The target was the TetR-like C-terminal domain-containing protein from Micromonospora arborensis.

Target sequence: MYLHFPDKQALIETVKIEFFADLAQTLADVTRDAPHDPVAMLRAAGQAYLGFAAARPGHYALMFHTARAEGTDTPNNVRAAGMDAFHQLVALAEAVVGEADAHDAATNLWLALHGRVSIRRTMPWFPMPDDATYVRDQVDALVHRSTR

Starting nanobody (VHH), numbered sequentially along the chain: DVQLVESGGGLVQPGGSLRLSCAASGRTSSRRIMGWFRQAPGKAREFVVAIDSYGFTIDAVSLEGRFTISRDNAKNTVYLQINSLRPEDTAVYYCASAREWEFITSEDLDGIAYWGQGTLVTVSS

Computed backbone of the complex, before any changes:
Amino acid sequence: MYLHFPDKQALIETVKIEFFADLAQTLADVTRDAPHDPVAMLRAAGQAYLGFAAARPGHYALMFHTARAEGTDTPNNVRAAGMDAFHQLVALAEAVVGEADAHDAATNLWLALHGRVSIRRTMPWFPMPDDATYVRDQVDALVHRSTR
Amino acid sequence: DVQLVESGGGLVQPGGSLRLSCAASGRTSSRRIMGWFRQAPGKAREFVVAIDSYGFTIDAVSLEGRFTISRDNAKNTVYLQINSLRPEDTAVYYCASAREWEFITSEDLDGIAYWGQGTLVTVSS
């Protein structure tokens, strides 16, 4: 019964959209504040992503939470915000690997960054390299693949 | 500047199918989102479906998957396949182009930079 309270689902959706927009801005700011070298910019983006997640871990977890109701899909506005944020990473990856490979490179980098954040949250005892080393290794793997 | 030209509209019977095309010309970008809106007589223009250059799509939930979008990046053209046509699908269908998904899914259409002139689809028995 919701006599005088806002719709909880609409509030959650608004919060998710805002966090995706903040992530998109965080990644977009890399081009303004980072070195001119495309590889260095992509590394800076990876580190900015990890910093974003570390600053508000509960909000980060909410961004990727999916309700497990039958037939319930992510609302279109949330999906749109998520893809706009992802496209910022695609744009940065494009400068490194070219247009044809950019989406796959960004996907692989995102999965690696997200996986690290998720495991750090759920298994904080698990040994991992520091953020800078991890990001460098992931970005360097993309560079090696693109130069074949 | 981008020019959008729709084609393929016409008169069809209920249960039939149509394929609409929208060709983009001018200063196109591989990262532009392209899609379809429609406006029935006396109603507001409403979102139908859109696609980015990487194949990600968003469609209006109320259309129950009867509308399928595809994209030919080499031709800068998007296609809308409309199946199982119903009288309520009668509308002018507009092609649209925007740089961000936010503008496509927003209730406020002011963020959409480019519109076509529209193509009429009439569904009647």
């Amino acid at each position: 019964m919701y006599l005088h309270f806002p719709d909880k689902q609409a509030l959650i959706e608004t919060v998710k959209i805002e966090f995706f927009a903040d992530l998109a801005q965080t990644l977009a700011d890399v081009t303004r504040d980072a070195p001119h070298d495309p590889v260095a910019m992509l590394r800076a983006a990876g580190q900015a992503y990890l910093g974003f997640a570390a600053a508000r871990p509960g909000h980060y977890a909410l961004m990727f939470h999916t309700a497990r109701a039958e037939g319930t899909d992510t609302p279109n506005n949330v999906r749109a915000a998520g893809m706009d944020a992802f496209h910022q990473l695609v744009a940065l990856a494009e400068a490194v690997v070219g247009e044809a490979d950019a989406h796959d490179a960004a996907t692989n980098l995102w999965l690696a960054l997200h996986g690290r954040v998720s495991i750090r949250r759920t298994m904080p005892w698990f040994p991992m390299p520091d953020d800078a080393t991890y990001v460098r290794d992931q970005v360097d793997a993309l560079v090696h693949r693109s130069t074949r | 500047d981008v020019q959008l030209v729709e084609s393929g509209g016409g008169l069809v019977q209920p249960g039939g199918s149509l394929r609409l095309s929208c060709a983009a010309s001018g200063r196109t970008s591989s990262r532009r989102i392209m899609g379809w809106f429609r406006q029935a007589p006396g109603k507001a223009r409403e979102f139908v479906v859109a696609i980015d250059s990487y194949g990600f799509t968003i469609d209006a939930v109320s259309l129950e998957g009867r509308f399928t979008i595809s994209r030919d990046n080499a031709k800068n053209t998007v296609y809308l396949q409309i199946n199982s046509l119903r009288p309520e699908d009668t509308a002018v269908y507009y092609c649209a182009s925007a740089r961000e998904w936010e503008f496509i899914t927003s209730e406020d259409l002011d963020g959409i930079a480019y519109w076509g002139q529209g193509t009429l689809v009439t569904v009647s028995s």

All structures and binding effects were computed, not measured, and may be mistaken.

## Step 1: E100W, E102P, D110V

In the binder's CDR3, E100 and E102 lay near the like-charged target D84, to which E102 also made a backbone hydrogen bond; D110 had no steady contact. Together, E100W, E102P and D110V appeared to impair predicted binding, and the starting design remained the running best. No reliable pose emerged. Proline lacks a backbone NH and may have disturbed the bond to D84, but its effect was not isolated.

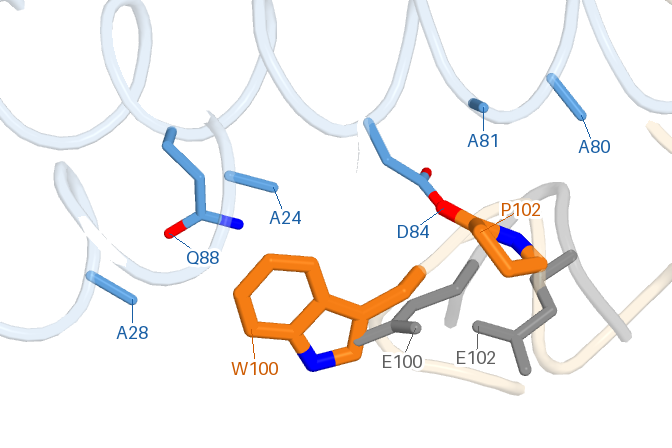
E100W and E102P near target A80, D84 and Q88, with old side chains gray, new ones orange and target residues blue. Only one of the repeated predictions is pictured each time, with dashes for its possible hydrogen bonds; only those that persist from model to model count as bonds in the text.

## Step 2: S30T, F56Y, T105W

Binder S30 (CDR1) hydrogen-bonded to target E99, F56 (CDR2) lay against target R79 and M83, and T105 (CDR3) touched target A80. Against the running best, S30T, F56Y and T105W were predicted to leave a poorer binder and were dropped. The model could not place the variant confidently. Tryptophan may have been too bulky beside A80, although any of the three could have contributed.

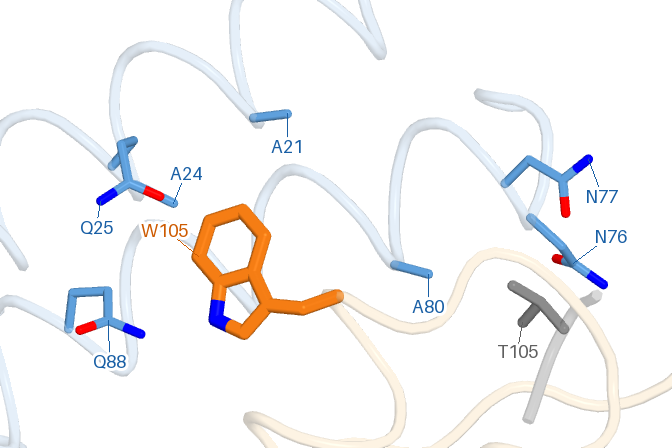
T105W near target N76, N77 and A80, with the variant laid onto the earlier pose.

## Step 3: F56Y, I58V, D59N

F56Y was combined with two other CDR2 substitutions: I58V, where isoleucine contacted target N76, R79 and A80, and D59N, where the backbone bonded to N76. The changes seemed to hurt predicted binding and were not kept. The pose was uncertain; a shorter side chain at 58 or the lost charge at 59 could have been responsible.

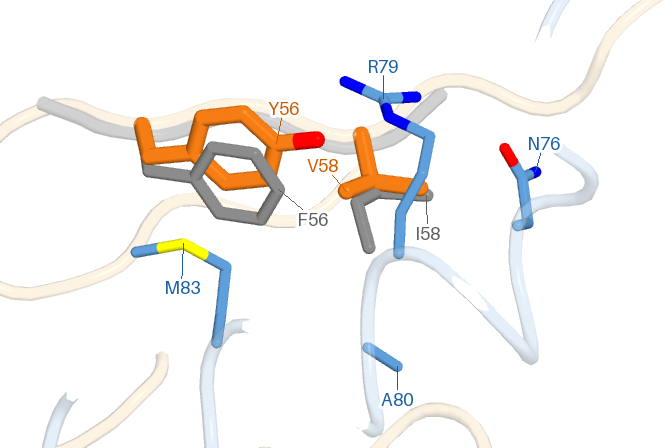
F56Y and I58V beside target N76, R79, A80 and M83, overlaid on the earlier pose.

## Step 4: R31S

Binder R31, in CDR1, rested against target A91. Against the running best, the R31S variant lost on predicted affinity and was discarded. It had no dependable pose, and serine was probably too short to replace arginine's contact.

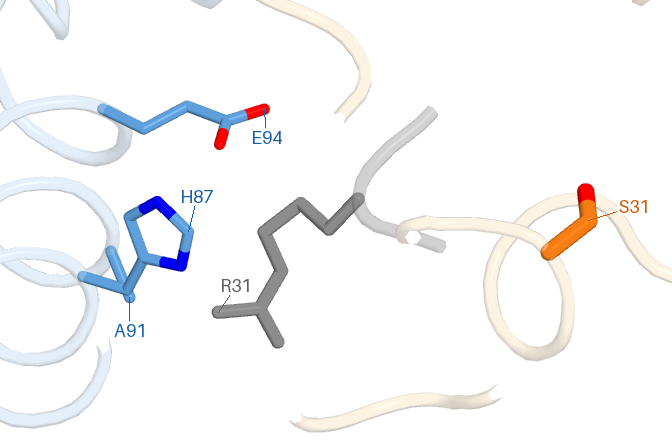
R31S near target H87, A91 and E94, overlaid on the earlier pose.

## Step 5: Y54P

Binder Y54, in CDR2, packed against target V90 and H103. Y54P appeared to impair modelled binding and was rejected. No confident placement was found. Proline removed the aromatic ring and restricted the backbone, either of which could have mattered.

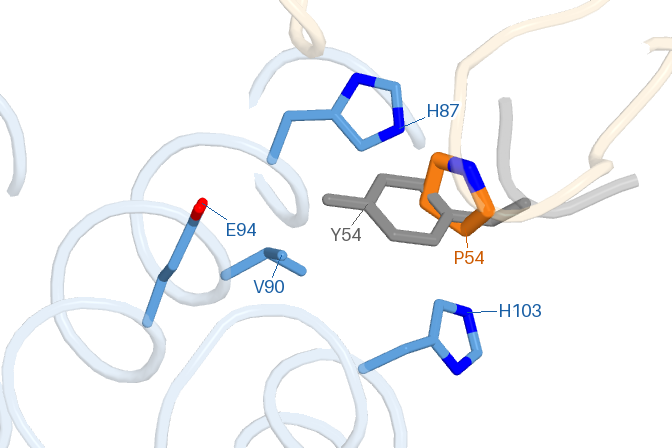
Y54P near target H87, V90 and H103.

## Step 6: S30R

Binder S30 offered target E99 a hydrogen bond. Against the running best, S30R was predicted to give a better binder, and it was carried forward. Arginine lay against E99 and formed a salt bridge with it, suggesting that a long, positive side chain suited this acidic spot better than a short hydroxyl.

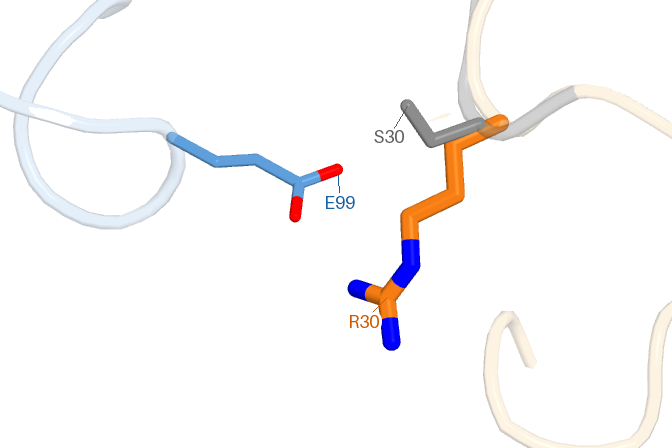
S30R beside target E99.

## Step 7: R31Y, Y54V, F56H

In the running best, binder R31 touched target A91 and formed a salt bridge with target E94, while Y54 covered target V90 and H103, and F56 target R79 and M83. The R31Y, Y54V and F56H changes seemed to hurt predicted binding severely and were dropped. No reliable pose remained. Losing a positive charge and altering both aromatic contacts were plausible causes that could not be separated.

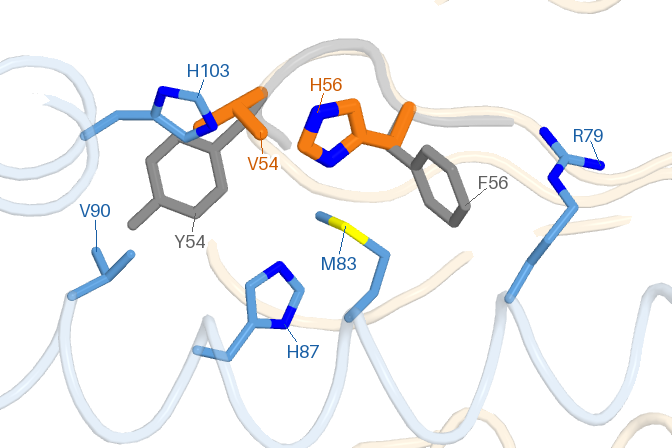
F56H and Y54V near target R79, M83, V90 and H103, overlaid on the earlier pose.

## Step 8: D52S

Binder D52, in CDR2, both hydrogen-bonded to and lay against target H87. Against the running best, the D52S variant lost heavily on predicted affinity and was discarded. Its position on the target was uncertain. Serine probably lacked the reach and charge that let the carboxylate pair with histidine.

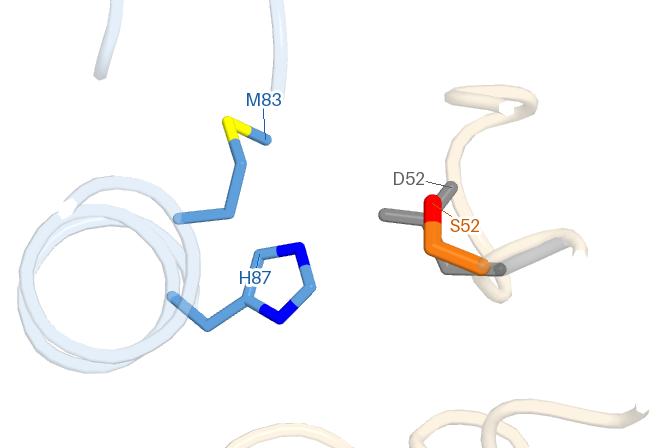
D52S near target M83 and H87, overlaid on the earlier pose.

## Step 9: D59S

Binder D59 engaged target N76 through a backbone hydrogen bond. D59S appeared to impair predicted binding and was not retained. Serine kept the same bond, so the contacts did not explain the loss.

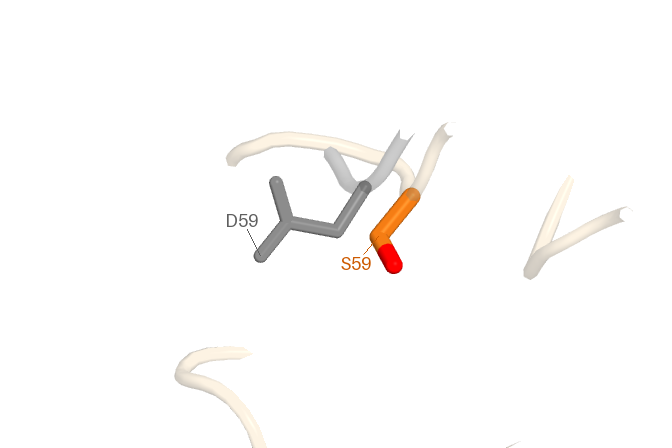
D59S, with no target residue close enough to be drawn.

## Step 10: F56V

The ring of binder F56 sat against target R79 and M83. Against the running best, F56V was predicted to leave a much poorer binder and was rejected. The variant could not be placed reliably. Valine is also hydrophobic, so the loss suggested that these long target side chains needed a broad, flat partner.

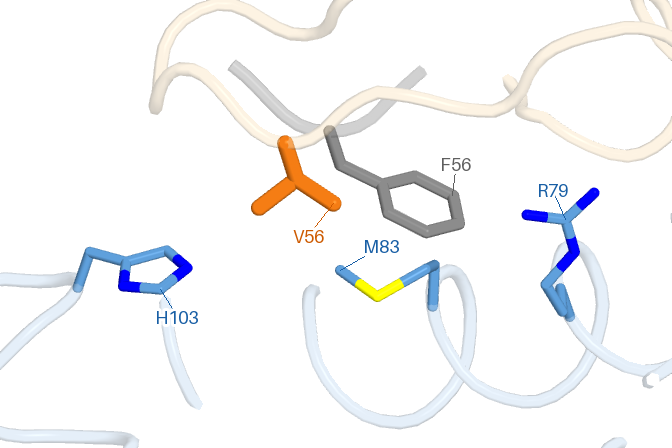
F56V near target R79 and M83.

## Step 11: R32K, S53L, E100Y

Binder R32 (CDR1) and S53 (CDR2) had no steady target contacts, whereas E100 lay near the negative charge of target D84. The R32K, S53L and E100Y changes seemed to help predicted binding, and all three entered the running best. Y100 packed against D84, L53 grazed target E99, and K32 still made no steady contact. Elsewhere, binder T105 gained contact with target N76, and binder E102 no longer sat close to D84's charge. Relief of repulsion was a likely explanation, although no substitution was tested alone.

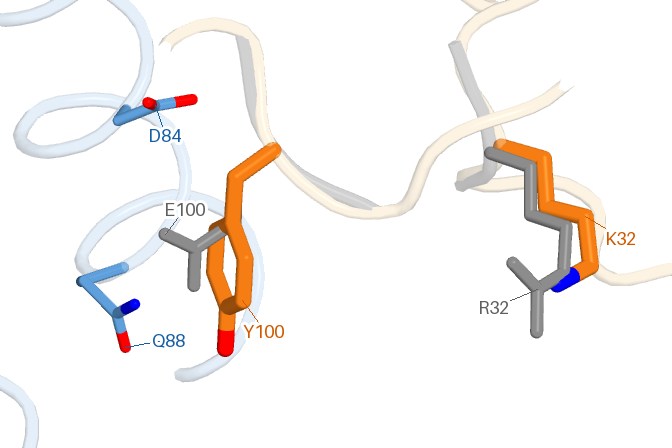
E100Y and R32K, with target D84 and Q88.

## Step 12: Y54F, T57D, D59K

Binder Y54 contacted target V90 and H103, and the backbones of T57 and D59 bonded to target R79 and N76, respectively. Against the running best, the variant with Y54F, T57D and D59K lost heavily on predicted affinity and was dropped. Both backbone bonds survived, and F54 added target H87 to its contacts, while binder T105 lost touch with N76. These small shifts hardly explained so large a loss; the missing hydroxyl or the altered charges may have contributed.

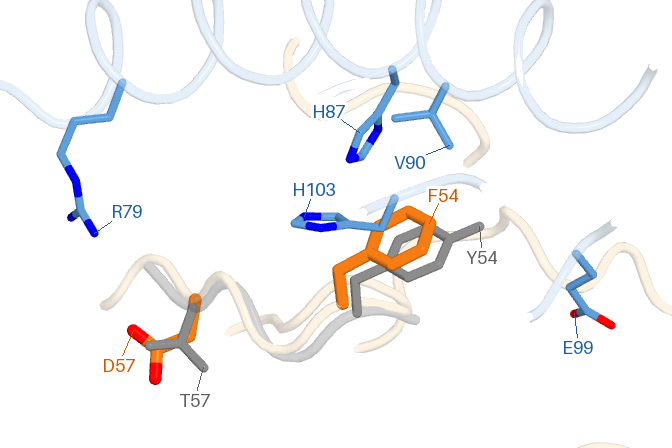
Y54F and T57D near target R79, H87, V90 and H103.

## Step 13: Y54R, Y100R, T105A

Binder Y54 lay against target V90 and H103, Y100 against target D84, and T105 against target N76 and A80. Together, Y54R, Y100R and T105A appeared to impair predicted binding greatly and were discarded. No trustworthy pose resulted. Arginine might have paired with D84, but any such benefit was perhaps outweighed by losing two rings and shortening residue 105.

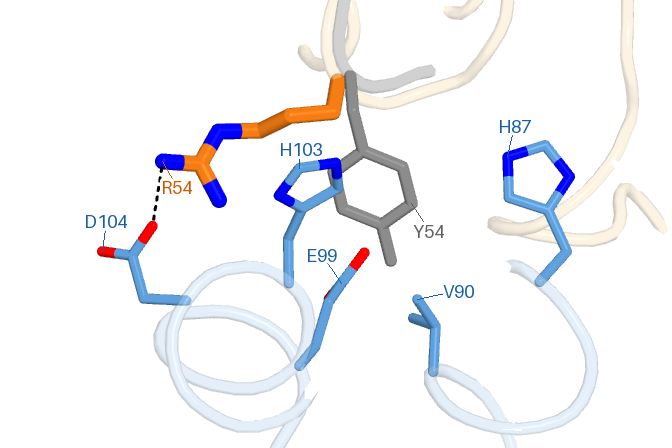
Y54R near target V90, E99, H103 and D104.

## Step 14: W101V

Binder W101, in CDR3, packed against target A80 and made a backbone hydrogen bond to target D84. Against the running best, W101V was predicted to leave a far poorer binder and was rejected. The pose became uncertain. Valine could in principle keep a backbone bond, so the large indole was probably needed to cover the helix or support the loop.

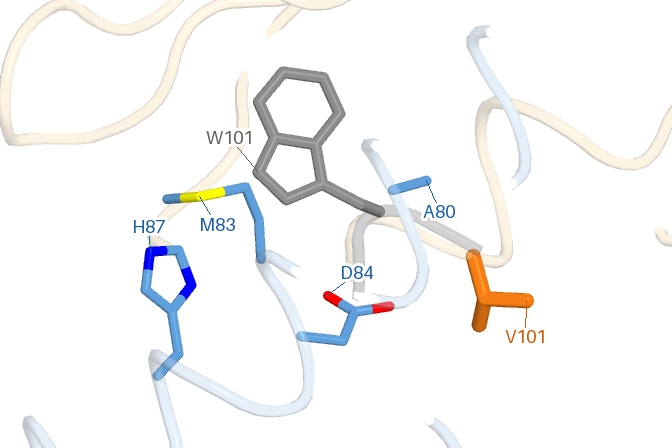
W101V near target A80, M83, D84 and H87, overlaid on the earlier pose.

## Step 15: Y54L

Binder Y54, which contacted target V90 and H103, was replaced with leucine. The Y54L change seemed to hurt predicted binding badly and was not kept. Leucine touched target F86, H87 and H103 but no longer V90. Hydrophobic contact alone was apparently insufficient, and tyrosine's shape, length or hydroxyl may have mattered.

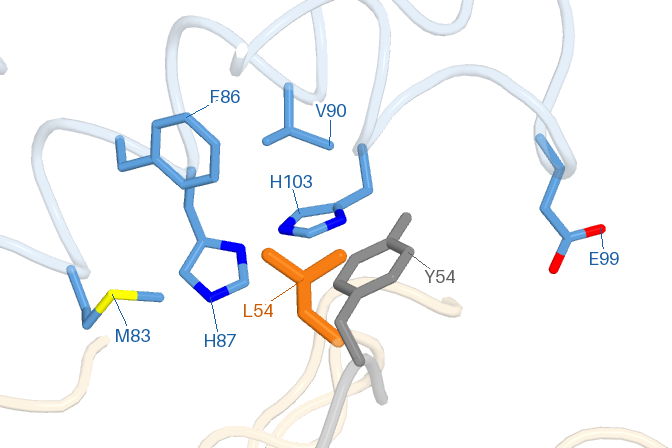
Y54L among target F86, H87, V90 and H103.

## Step 16: F56Y

F56Y was now tested alone, at the binder ring contacting target R79 and M83. Against the running best, the variant roughly tied on predicted affinity, and phenylalanine was retained. Tyrosine kept the contact with M83 and hydrogen-bonded to R79, apparently an even trade. This suggested that the other substitutions caused the losses in steps 2 and 3, although the background had since changed.

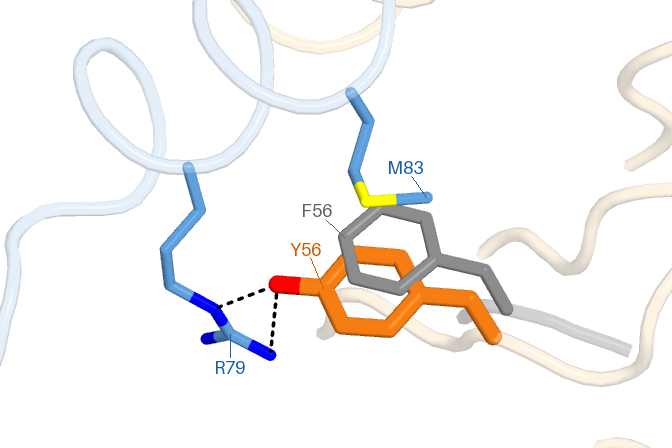
F56Y beside target R79 and M83.

## Step 17: L53E

Binder L53 made only marginal contact with target E99. L53E appeared to impair modelled binding and was dropped. Glutamate made no steady contact, possibly because the two carboxylates repelled each other.

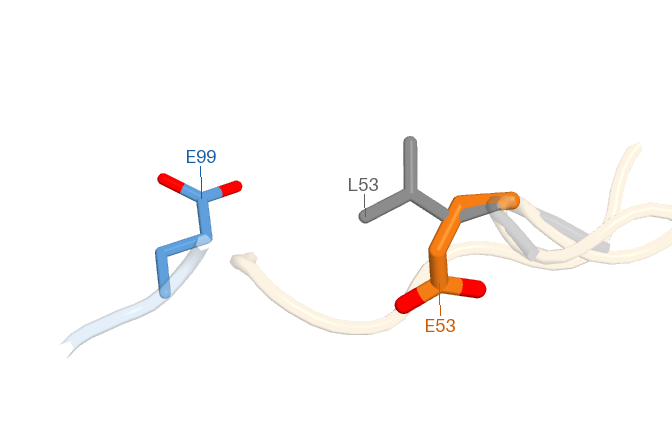
L53E near target E99.

## Step 18: E102I

Binder E102 made a backbone hydrogen bond to target D84. Against the running best, E102I was predicted to give a better binder and was adopted. Isoleucine preserved that bond and packed against target N77, which also gained hydrogen bonds from binder T105 and the backbone of binder S106. Replacing the acid with a nonpolar side chain probably let CDR3 settle closer to the helix.

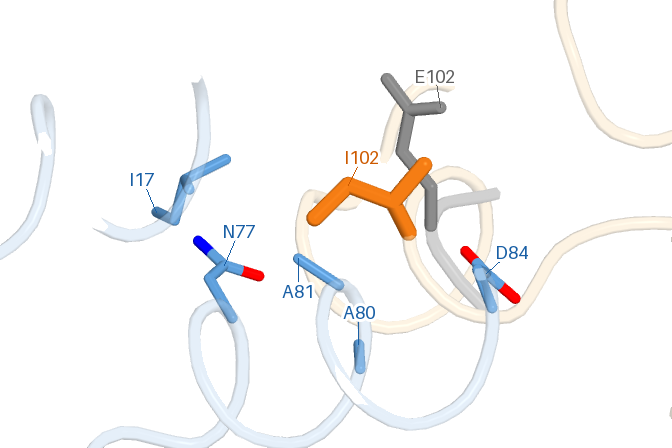
E102I near target I17, N77, A80, A81 and D84.

## Final design

The overall best carried S30R, R32K, S53L, E100Y and E102I. It had a confidently modelled interface and was predicted to bind far better than the starting design.

Final sequence: DVQLVESGGGLVQPGGSLRLSCAASGRTSRRKIMGWFRQAPGKAREFVVAIDLYGFTIDAVSLEGRFTISRDNAKNTVYLQINSLRPEDTAVYYCASARYWIFITSEDLDGIAYWGQGTLVTVSS

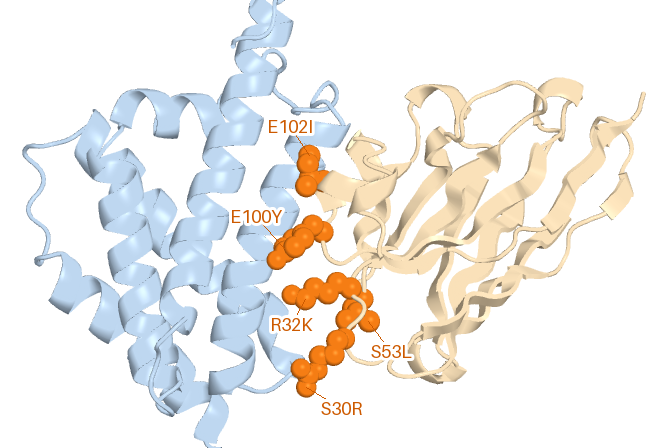
The final complex, with the target pale blue, the binder pale orange and side chains that differ from the start shown as orange spheres.

## What the target wants from a binder

The predictions favored an interface carried by CDR2 and CDR3, over the helical target surface from N76 to V90 and at H103. In CDR2, they favored aspartate at 52 against target H87, tyrosine at 54 against V90 and H103, and phenylalanine or tyrosine at 56 against R79 and M83. Binder I58 covered target N76, R79 and A80, flanked by backbone bonds from T57 and D59; aspartate was preferred to serine at 59 for reasons that remained unclear.

In CDR3, the predictions favored tryptophan at 101 over target A80 and uncharged residues around target D84: isoleucine at 102 and, with less direct evidence, tyrosine at 100. Backbone bonds from 101 and 102 held D84, while binder T105 and S106 bonded to target N77. In CDR1, arginine was preferred to serine at both 30 and 31, near target E99 and E94, although neither arginine was among the final model's contacts.

The predictions argued against acidic side chains near target D84 or E99, shortening binder R31 or D52 to serine, and replacing the rings at 54, 56 or 101 with smaller aliphatic side chains.